# Fitting a minibinder to NADH-quinone oxidoreductase subunit C

The target is subunit C of a bacterial NADH-quinone oxidoreductase, the respiratory enzyme also called complex I.

Target sequence, possibly a single domain: MTVAEILKKEFPESFISEHHDYGDETVFIQKSNIVTVMRFLKYDARTSFEQLLDLCGVDYQGETPRFEVVYHLYSLSKKKRLRIRVKVDETDLKINTIIPVWEIADWFEREAWDMYGIYFEGHPNLKRLLTWEGFVGHPLRKDYPVNKRQPIPEPLDIV

Its binding site combines β-strands, a helical patch and a long run of loops. A 65-residue minibinder covers this surface mainly with its first and third helices.

Starting binder: HHHNHTIENYINFIEQFKDYFSDEDIEEMIEQLREAEGEDEYEVHLRFRQIFFHYFFNYFLKKHH

Computed backbone of the complex, before any changes:
Amino acid sequence: MTVAEILKKEFPESFISEHHDYGDETVFIQKSNIVTVMRFLKYDARTSFEQLLDLCGVDYQGETPRFEVVYHLYSLSKKKRLRIRVKVDETDLKINTIIPVWEIADWFEREAWDMYGIYFEGHPNLKRLLTWEGFVGHPLRKDYPVNKRQPIPEPLDIV
Amino acid sequence: HHHNHTIENYINFIEQFKDYFSDEDIEEMIEQLREAEGEDEYEVHLRFRQIFFHYFFNYFLKKHH
């Protein structure tokens, strides 16, 4: 049974579709139940995805929903990769944090907020990561003005 | 749908930091990023993150030494 088949059976209201484009099993999941689905993927004996490898926001300008959060998971015990894609509509640009499942999500979610404006509900410290307080807008959006430069008020403090 | 995935927004972001990086580092980042041009948008973003964070954190490590 593939991970997509397990998710379709266990979370039929959250499961949208699946594909294997780009070499990895990929599943689209509704945002509304993401924490429960991720907790299942980590802890269920059939899936056992112990690691969040990465999380990023993406702007698919021209599509509706426009934005995505993309998660790459790894099961060390099963030697399996999984990609989860979650569409987030521009008119309700928020999704629950998955920090309760993998604490490493903290900085990944801050990057997605900083770059795209995807709000992670329940994040304990959702601040800009690469830009600074007072920066206007989200600079990796496809419609961020070309050649707009915002003065850096002080040297960046990354850590 | 086949999307014409441009990298212009990533280049524009990298150039926001021109005062911190040398012209050579900026050119290197852009050159590496162009190798991902035409890939799906999330692949381009992940390549951007690998490239940018490499230079960004090396800059701050050098500043601390």
């Amino acid at each position: 049974m593939t991970v997509a088949e397990i998710l379709k059976k266990e979370f039929p209201e959250s499961f949208i579709s699946e594909h294997h484009d780009y070499g990895d099993e990929t599943v689209f999941i509704q945002k509304s139940n993401i924490v429960t689905v991720m907790r299942f993927l980590k802890y269920d004996a059939r899936t056992s995805f112990e690691q969040l490898l990465d999380l990023c926001g993406v702007d698919y300008q021209g599509e509706t929903p426009r934005f995505e959060v993309v998660y790459h998971l790894y099961s060390l015990s099963k030697k399996k990769r999984l990609r989860i894609r979650v569409k987030v509509d521009e008119t309700d640009l928020k999704i629950n944090t998955i920090i309760p499942v993998w604490e490493i999500a903290d900085w990944f979610e801050r990057e997605a907020w900083d770059m795209y404006g995807i709000y992670f509900e329940g994040h304990p410290n959702l601040k800009r990561l690469l830009t600074w307080e007072g920066f206007v807008g989200h600079p990796l959006r496809k419609d961020y003005p070309v050649n707009k430069r915002q003065p850096i008020p002080e040297p960046l403090d990354i850590v | 749908h086949h999307h014409n995935h441009t990298i212009e927004n990533y280049i524009n972001f990298i150039e926001q930091f021109k005062d911190y990086f040398s012209d050579e580092d900026i050119e290197e980042m852009i050159e590496q990023l162009r190798e991902a041009e035409g890939e799906d948008e999330y692949e381009v973003h992940l390549r951007f993150r690998q490239i940018f964070f490499h230079y960004f954190f090396n800059y701050f490590l050098k500043k601390h030494h």

All structures and binding effects described here are computed, and none is measured. Each mutant is made from, and compared with, the parent, meaning the best design so far. Substitutions are always in the binder.

## The face of helix 3

Problem: Near the end of helix 3, binder F60 rests against target L156 and I158. What does F60L do?

Solution: The mutant is a poorer predicted binder. Leucine only grazes target I158 and loses L156, suggesting that this hydrophobic patch needs the ring's longer reach. F60 stays.

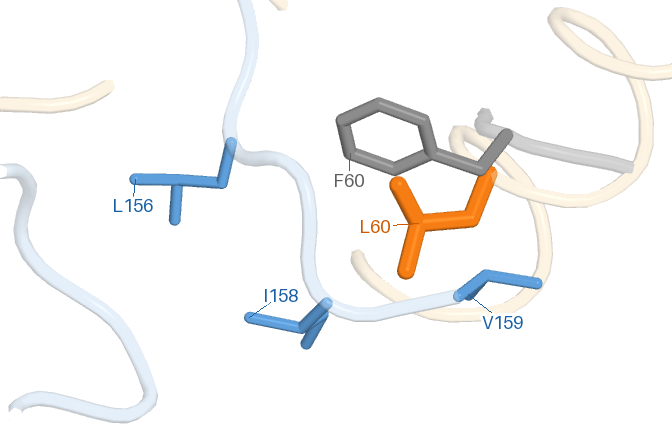
F60L beside target L156, I158 and V159, with the old side chain in gray, the new one in orange and target residues in blue. In every panel, a dashed line is a polar contact in that particular model; the text follows the consensus of the predictions, so the two can differ.

Problem: Binder H45, in helix 3, lies against target C56 and Y116 and hydrogen-bonds to E111 and Y116. How does H45F fare?

Solution: The predicted effect is strongly negative, and no reliable binding arrangement emerges. Phenylalanine is larger and lacks histidine's ring nitrogens, so it probably crowds the site while leaving polar target groups without a partner.

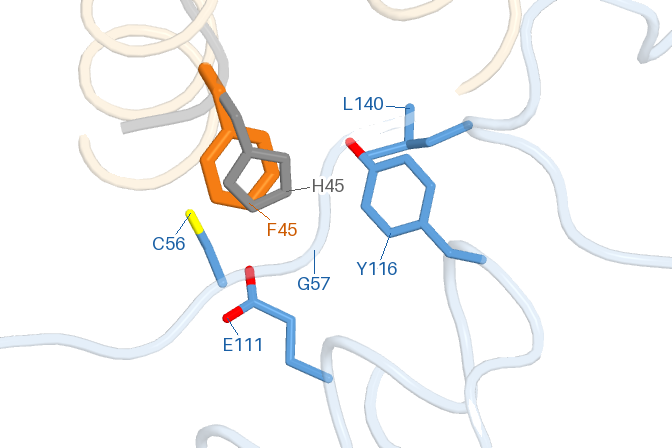
H45F near target C56, E111 and Y116.

Problem: A turn further along, binder R49 forms a salt bridge with target E111, hydrogen-bonds to the backbone of L55 and touches F108. What follows from R49M?

Solution: This is a poorer predicted binder. Methionine merely leans on target E111. It offers much of arginine's length, but the missing charge and hydrogen-bond donors appear to matter.

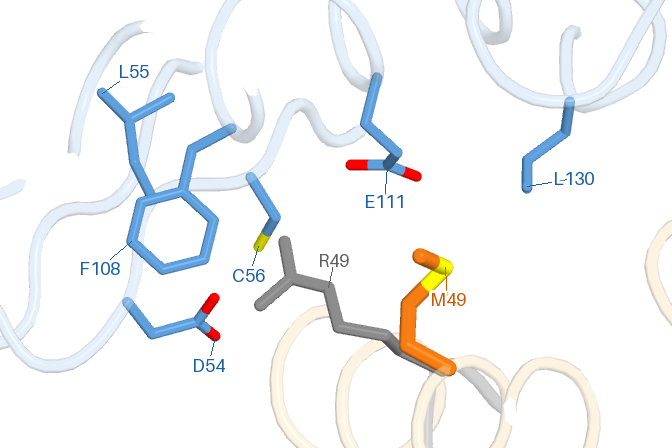
R49M among target L55, F108 and E111.

## Helix 1 and the target's loops

Problem: Binder F13, in helix 1, nestles among target M115, L130, P139 and L140, while binder L46, in helix 3, meets target D54 and C56. What happens with F13V/L46N?

Solution: The pair gives a far poorer predicted binder. Valine loses target L130, asparagine only brushes D54, and the binder shifts position. Reduced hydrophobic packing is a likely cause, though the two substitutions cannot be judged separately.

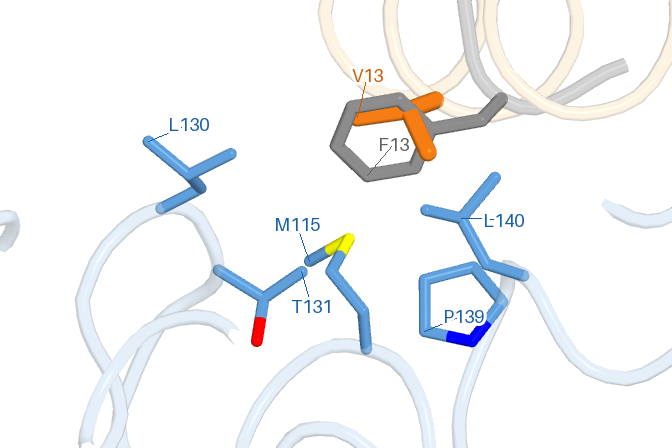
F13V among target M115, L130, P139 and L140.

Problem: Binder F17, also in helix 1, touches target L156. What is the effect of F17N?

Solution: The predicted effect is large and negative. Asparagine makes only glancing contact with target L130 and I152, and binder N9 changes hydrogen-bond partners. A short polar side chain probably fills this hydrophobic space less well than an aromatic ring.

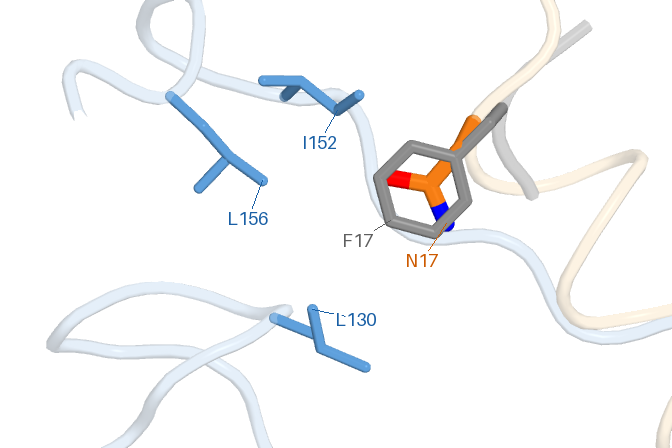
F17N near target L130, I152 and L156.

## Polar contacts across the site

Problem: In helix 1, binder N12 touches target V146 and hydrogen-bonds to the backbone of P145. Binder D40, in the loop before helix 3, touches target Y22 and Y60 and hydrogen-bonds to the latter. How does N12I/D40P compare?

Solution: The predicted effect is about neutral, and the parent stays. Isoleucine keeps target V146 and proline keeps Y22, but their predecessors' hydrogen bonds disappear. Those bonds may contribute little, or the substitutions may offset each other.

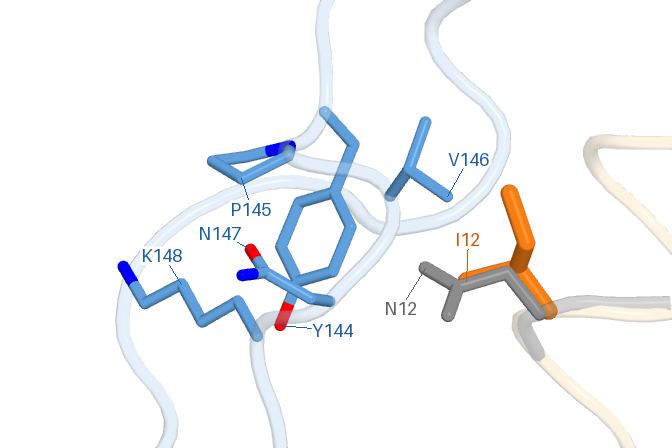
N12I beside target P145, V146 and K148.

Problem: Binder R49 links target L55, F108 and E111. What does R49L do there?

Solution: The predicted effect is negative. Like methionine, leucine touches only target E111, and some binder hydrogen bonds to target K142 also vanish. A nonpolar group seems a poor companion for the glutamate.

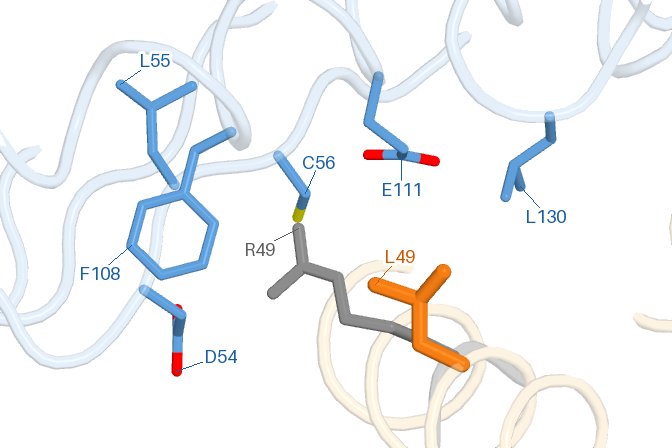
R49L near target L55, F108 and E111.

Problem: At the start of helix 3, binder E41 lies against target V58 and Y60 and forms a salt bridge with K142. E41H/R49V changes it along with the arginine that pairs with target E111. What results?

Solution: The mutant is a much poorer predicted binder, with no dependable model of the complex. Removing the charged partners of target K142 and E111 together is a plausible cause, but each substitution's share is unknown.

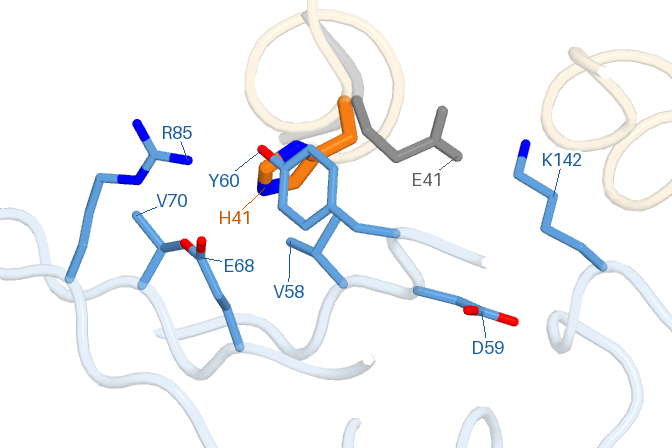
E41H, with the mutant laid onto the parent's pose, near target V58, Y60 and K142.

## Around target L130 and E111

Problem: Binder F17 sits in helix 1 against target L156. What happens with F17Y?

Solution: The mutant is a better predicted binder and becomes the parent. Tyrosine hydrogen-bonds to the backbone of target L130 and rests on I152 instead of L156. Given the asparagine result, polarity alone seems insufficient: the ring probably fills the space while holding its hydroxyl within reach of the backbone.

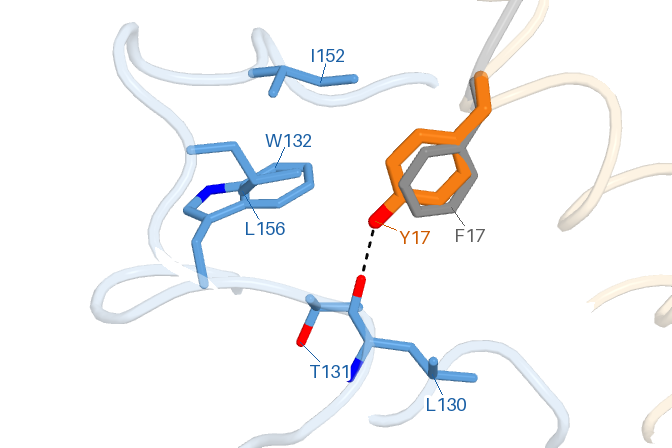
F17Y beside target L130, I152 and L156.

Problem: In this parent, binder R49 still engages target L55, F108 and E111. How does R49Y fare?

Solution: The predicted effect is strongly negative, and the binder cannot be placed with confidence. Tyrosine lacks the positive charge, as methionine and leucine do, and its rigid ring may also be hard to accommodate.

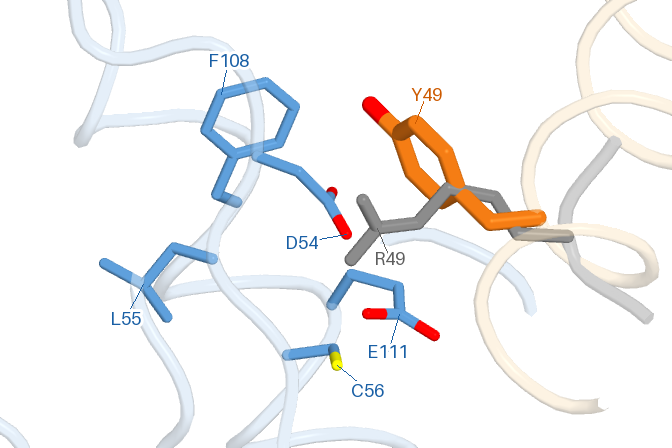
R49Y among target L55, F108 and E111.

Problem: Binder Q16, in helix 1, touches target W132 and hydrogen-bonds to the backbone of Q150. Binder F53, in helix 3, lies against target E111 and L130. What does Q16M/F53Y do?

Solution: The predicted effect is positive, and both substitutions join Y17 in the parent. Methionine gives up the hydrogen bond but contacts target W132 and F135, aromatic rings that suit its flexible, sulfur-containing chain. Tyrosine keeps the old packing and adds a hydrogen bond to target E111. Either change, or both, could explain the gain.

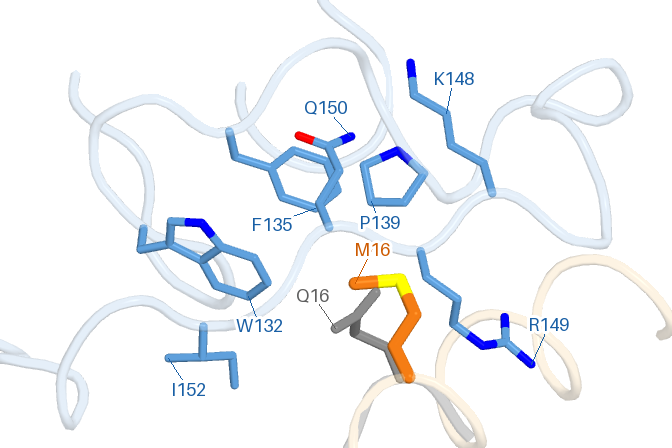
Q16M near target W132, F135 and Q150.

Problem: Binder N9, in helix 1, hydrogen-bonds to target K142 and the backbone of L140, while binder Y53 engages target E111 and L130. What comes of N9S/Y53P?

Solution: A far poorer predicted binder results. Serine only skims target P139, L140 and K142, and proline makes no lasting contact. Serine may be too short, and proline both removes the ring and tends to disrupt helices, but neither can be blamed alone.

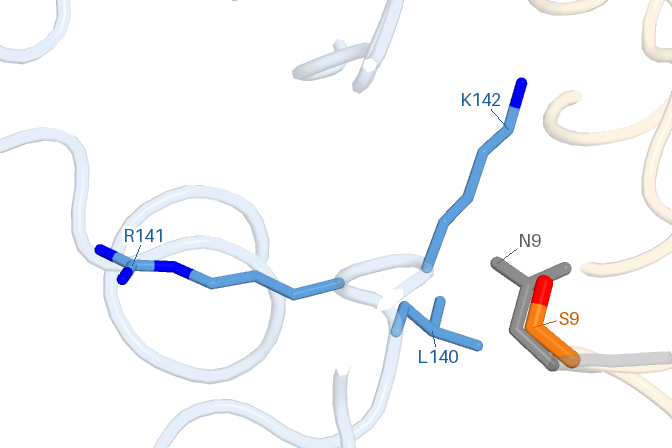
N9S beside target L140, R141 and K142.

## Helix 3 from tail to start

Problem: Near the binder's C-terminus, H64 touches and hydrogen-bonds to target D157, and also bonds to the backbone of L156. What is the effect of H64N?

Solution: Predicted binding is essentially unchanged, so H64 stays. Asparagine has no persistent contact with the target, which suggests that the histidine's bonds add little, perhaps because chain ends tend to be mobile and exposed to water.

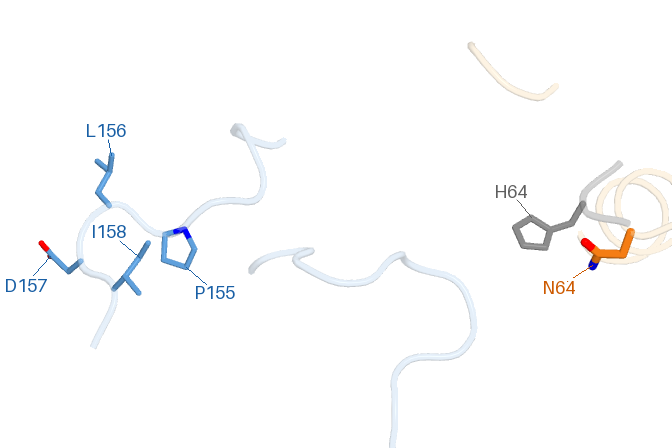
H64N near target L156 and D157.

Problem: In helix 3, binder L46 meets target D54 and C56, and binder F48 meets target L140. How does L46R/F48W compare?

Solution: The predicted effect is roughly neutral, and neither substitution is kept. Arginine forms a salt bridge with target D54 and a hydrogen bond with H72, while tryptophan spreads over M115, L130 and L140. Binder Y53 loses its packing against target E111. The contacts look richer overall and do not explain the lack of gain.

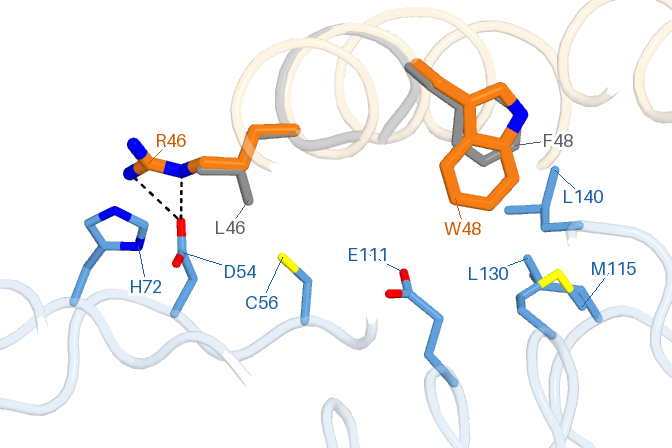
L46R/F48W among target D54, H72, M115, L130 and L140.

Problem: Binder E41 lies across target V58 and Y60 and pairs with K142. What happens with E41P?

Solution: This mutant is a much poorer predicted binder. Proline retains only target Y60, and binder T6 and N9 lose their hydrogen bonds to target K142. Losing the salt bridge probably loosens this region, and proline's short, constrained ring may add to the cost.

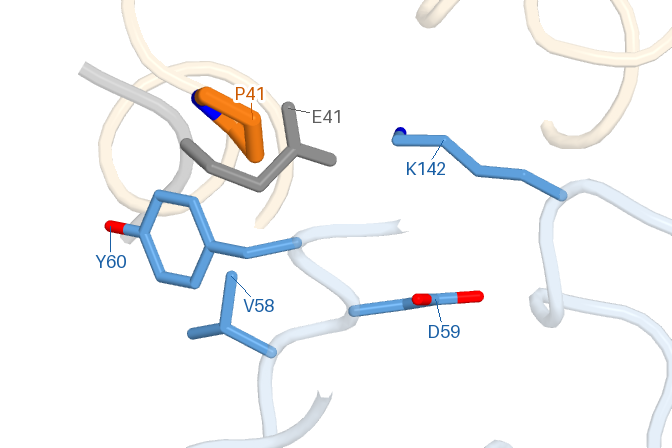
E41P beside target V58, Y60 and K142.

Problem: E41D/L46I shortens the binder's acidic partner for target K142 and moves the branch in the side chain facing target D54 and C56. What follows?

Solution: The predicted effect is negative. Both positions keep their contacts, including the salt bridge, although binder T6 and N9 lose hydrogen bonds to the target's K142 loop. The shorter acid may alter the geometry there, or isoleucine may suit the helix less well. This pair cannot tell those possibilities apart.

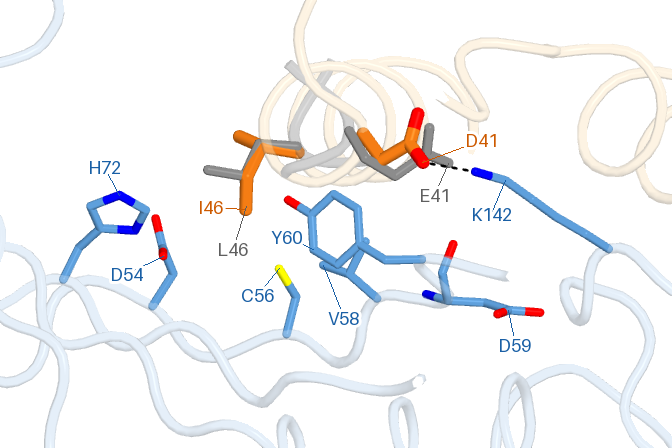
E41D/L46I near target D54, C56, V58, Y60 and K142.

Problem: Binder E41 offers packing to target V58 and Y60 and a charge to K142. What does E41M do?

Solution: It makes a poorer predicted binder, and the parent stands. Methionine touches target V58, Y60 and K142, but the salt bridge is gone, as are the bonds from binder T6 and N9 to that lysine. Packing alone apparently cannot replace the acid.

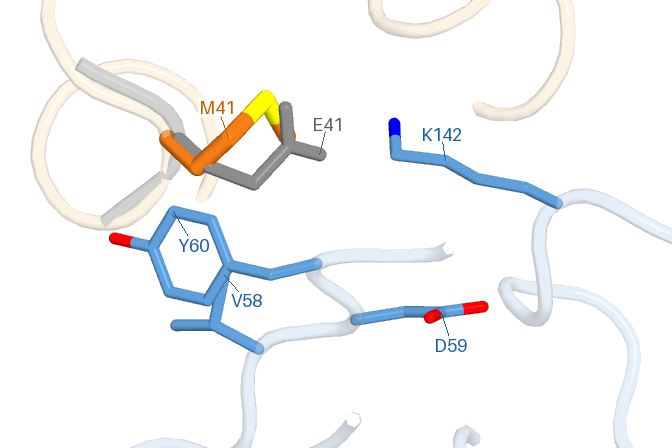
E41M among target V58, Y60 and K142.

## The whole interface

The best design carries Q16M/F17Y/F53Y. It is a better predicted binder than the starting design, and its interface is modelled with confidence.

Final binder: HHHNHTIENYINFIEMYKDYFSDEDIEEMIEQLREAEGEDEYEVHLRFRQIFYHYFFNYFLKKHH

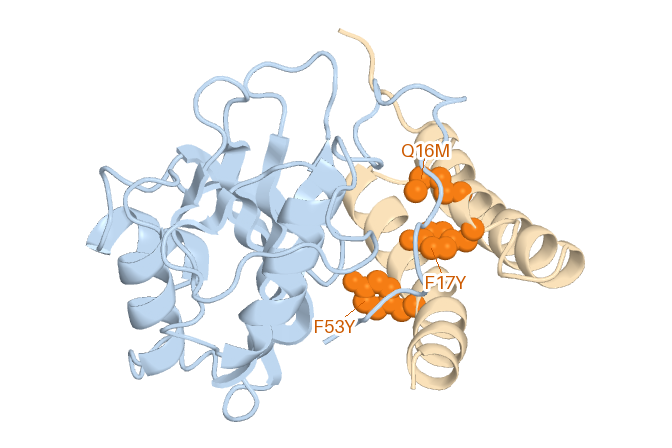
The final complex, with the target in pale blue, the binder in pale orange and the side chains of Q16M/F17Y/F53Y as orange spheres.

The predictions favor a specific polar core on binder helix 3: glutamate at 41 for target K142, histidine at 45 for target E111 and Y116, and arginine at 49 for target E111 and the L55 backbone. Every mutant that alters one of these is a poorer predicted binder.

Around that core, they favor large side chains against the target's hydrophobic loop residues. Tyrosine at binder position 17 combines packing with a backbone hydrogen bond, and phenylalanine at 60 does better than leucine. Binder N9, F13, M16 and Y53 also belong to the favored pattern, though their support comes only from paired substitutions. Binder position 64 looks tolerant, as do 12, 40, 46 and 48 in certain pairs.

The predictions argue against replacing the polar core with nonpolar side chains, shrinking the aromatic rings or putting proline in helix 3. They favor keeping the existing packing and adding a polar group where a target partner lies within reach.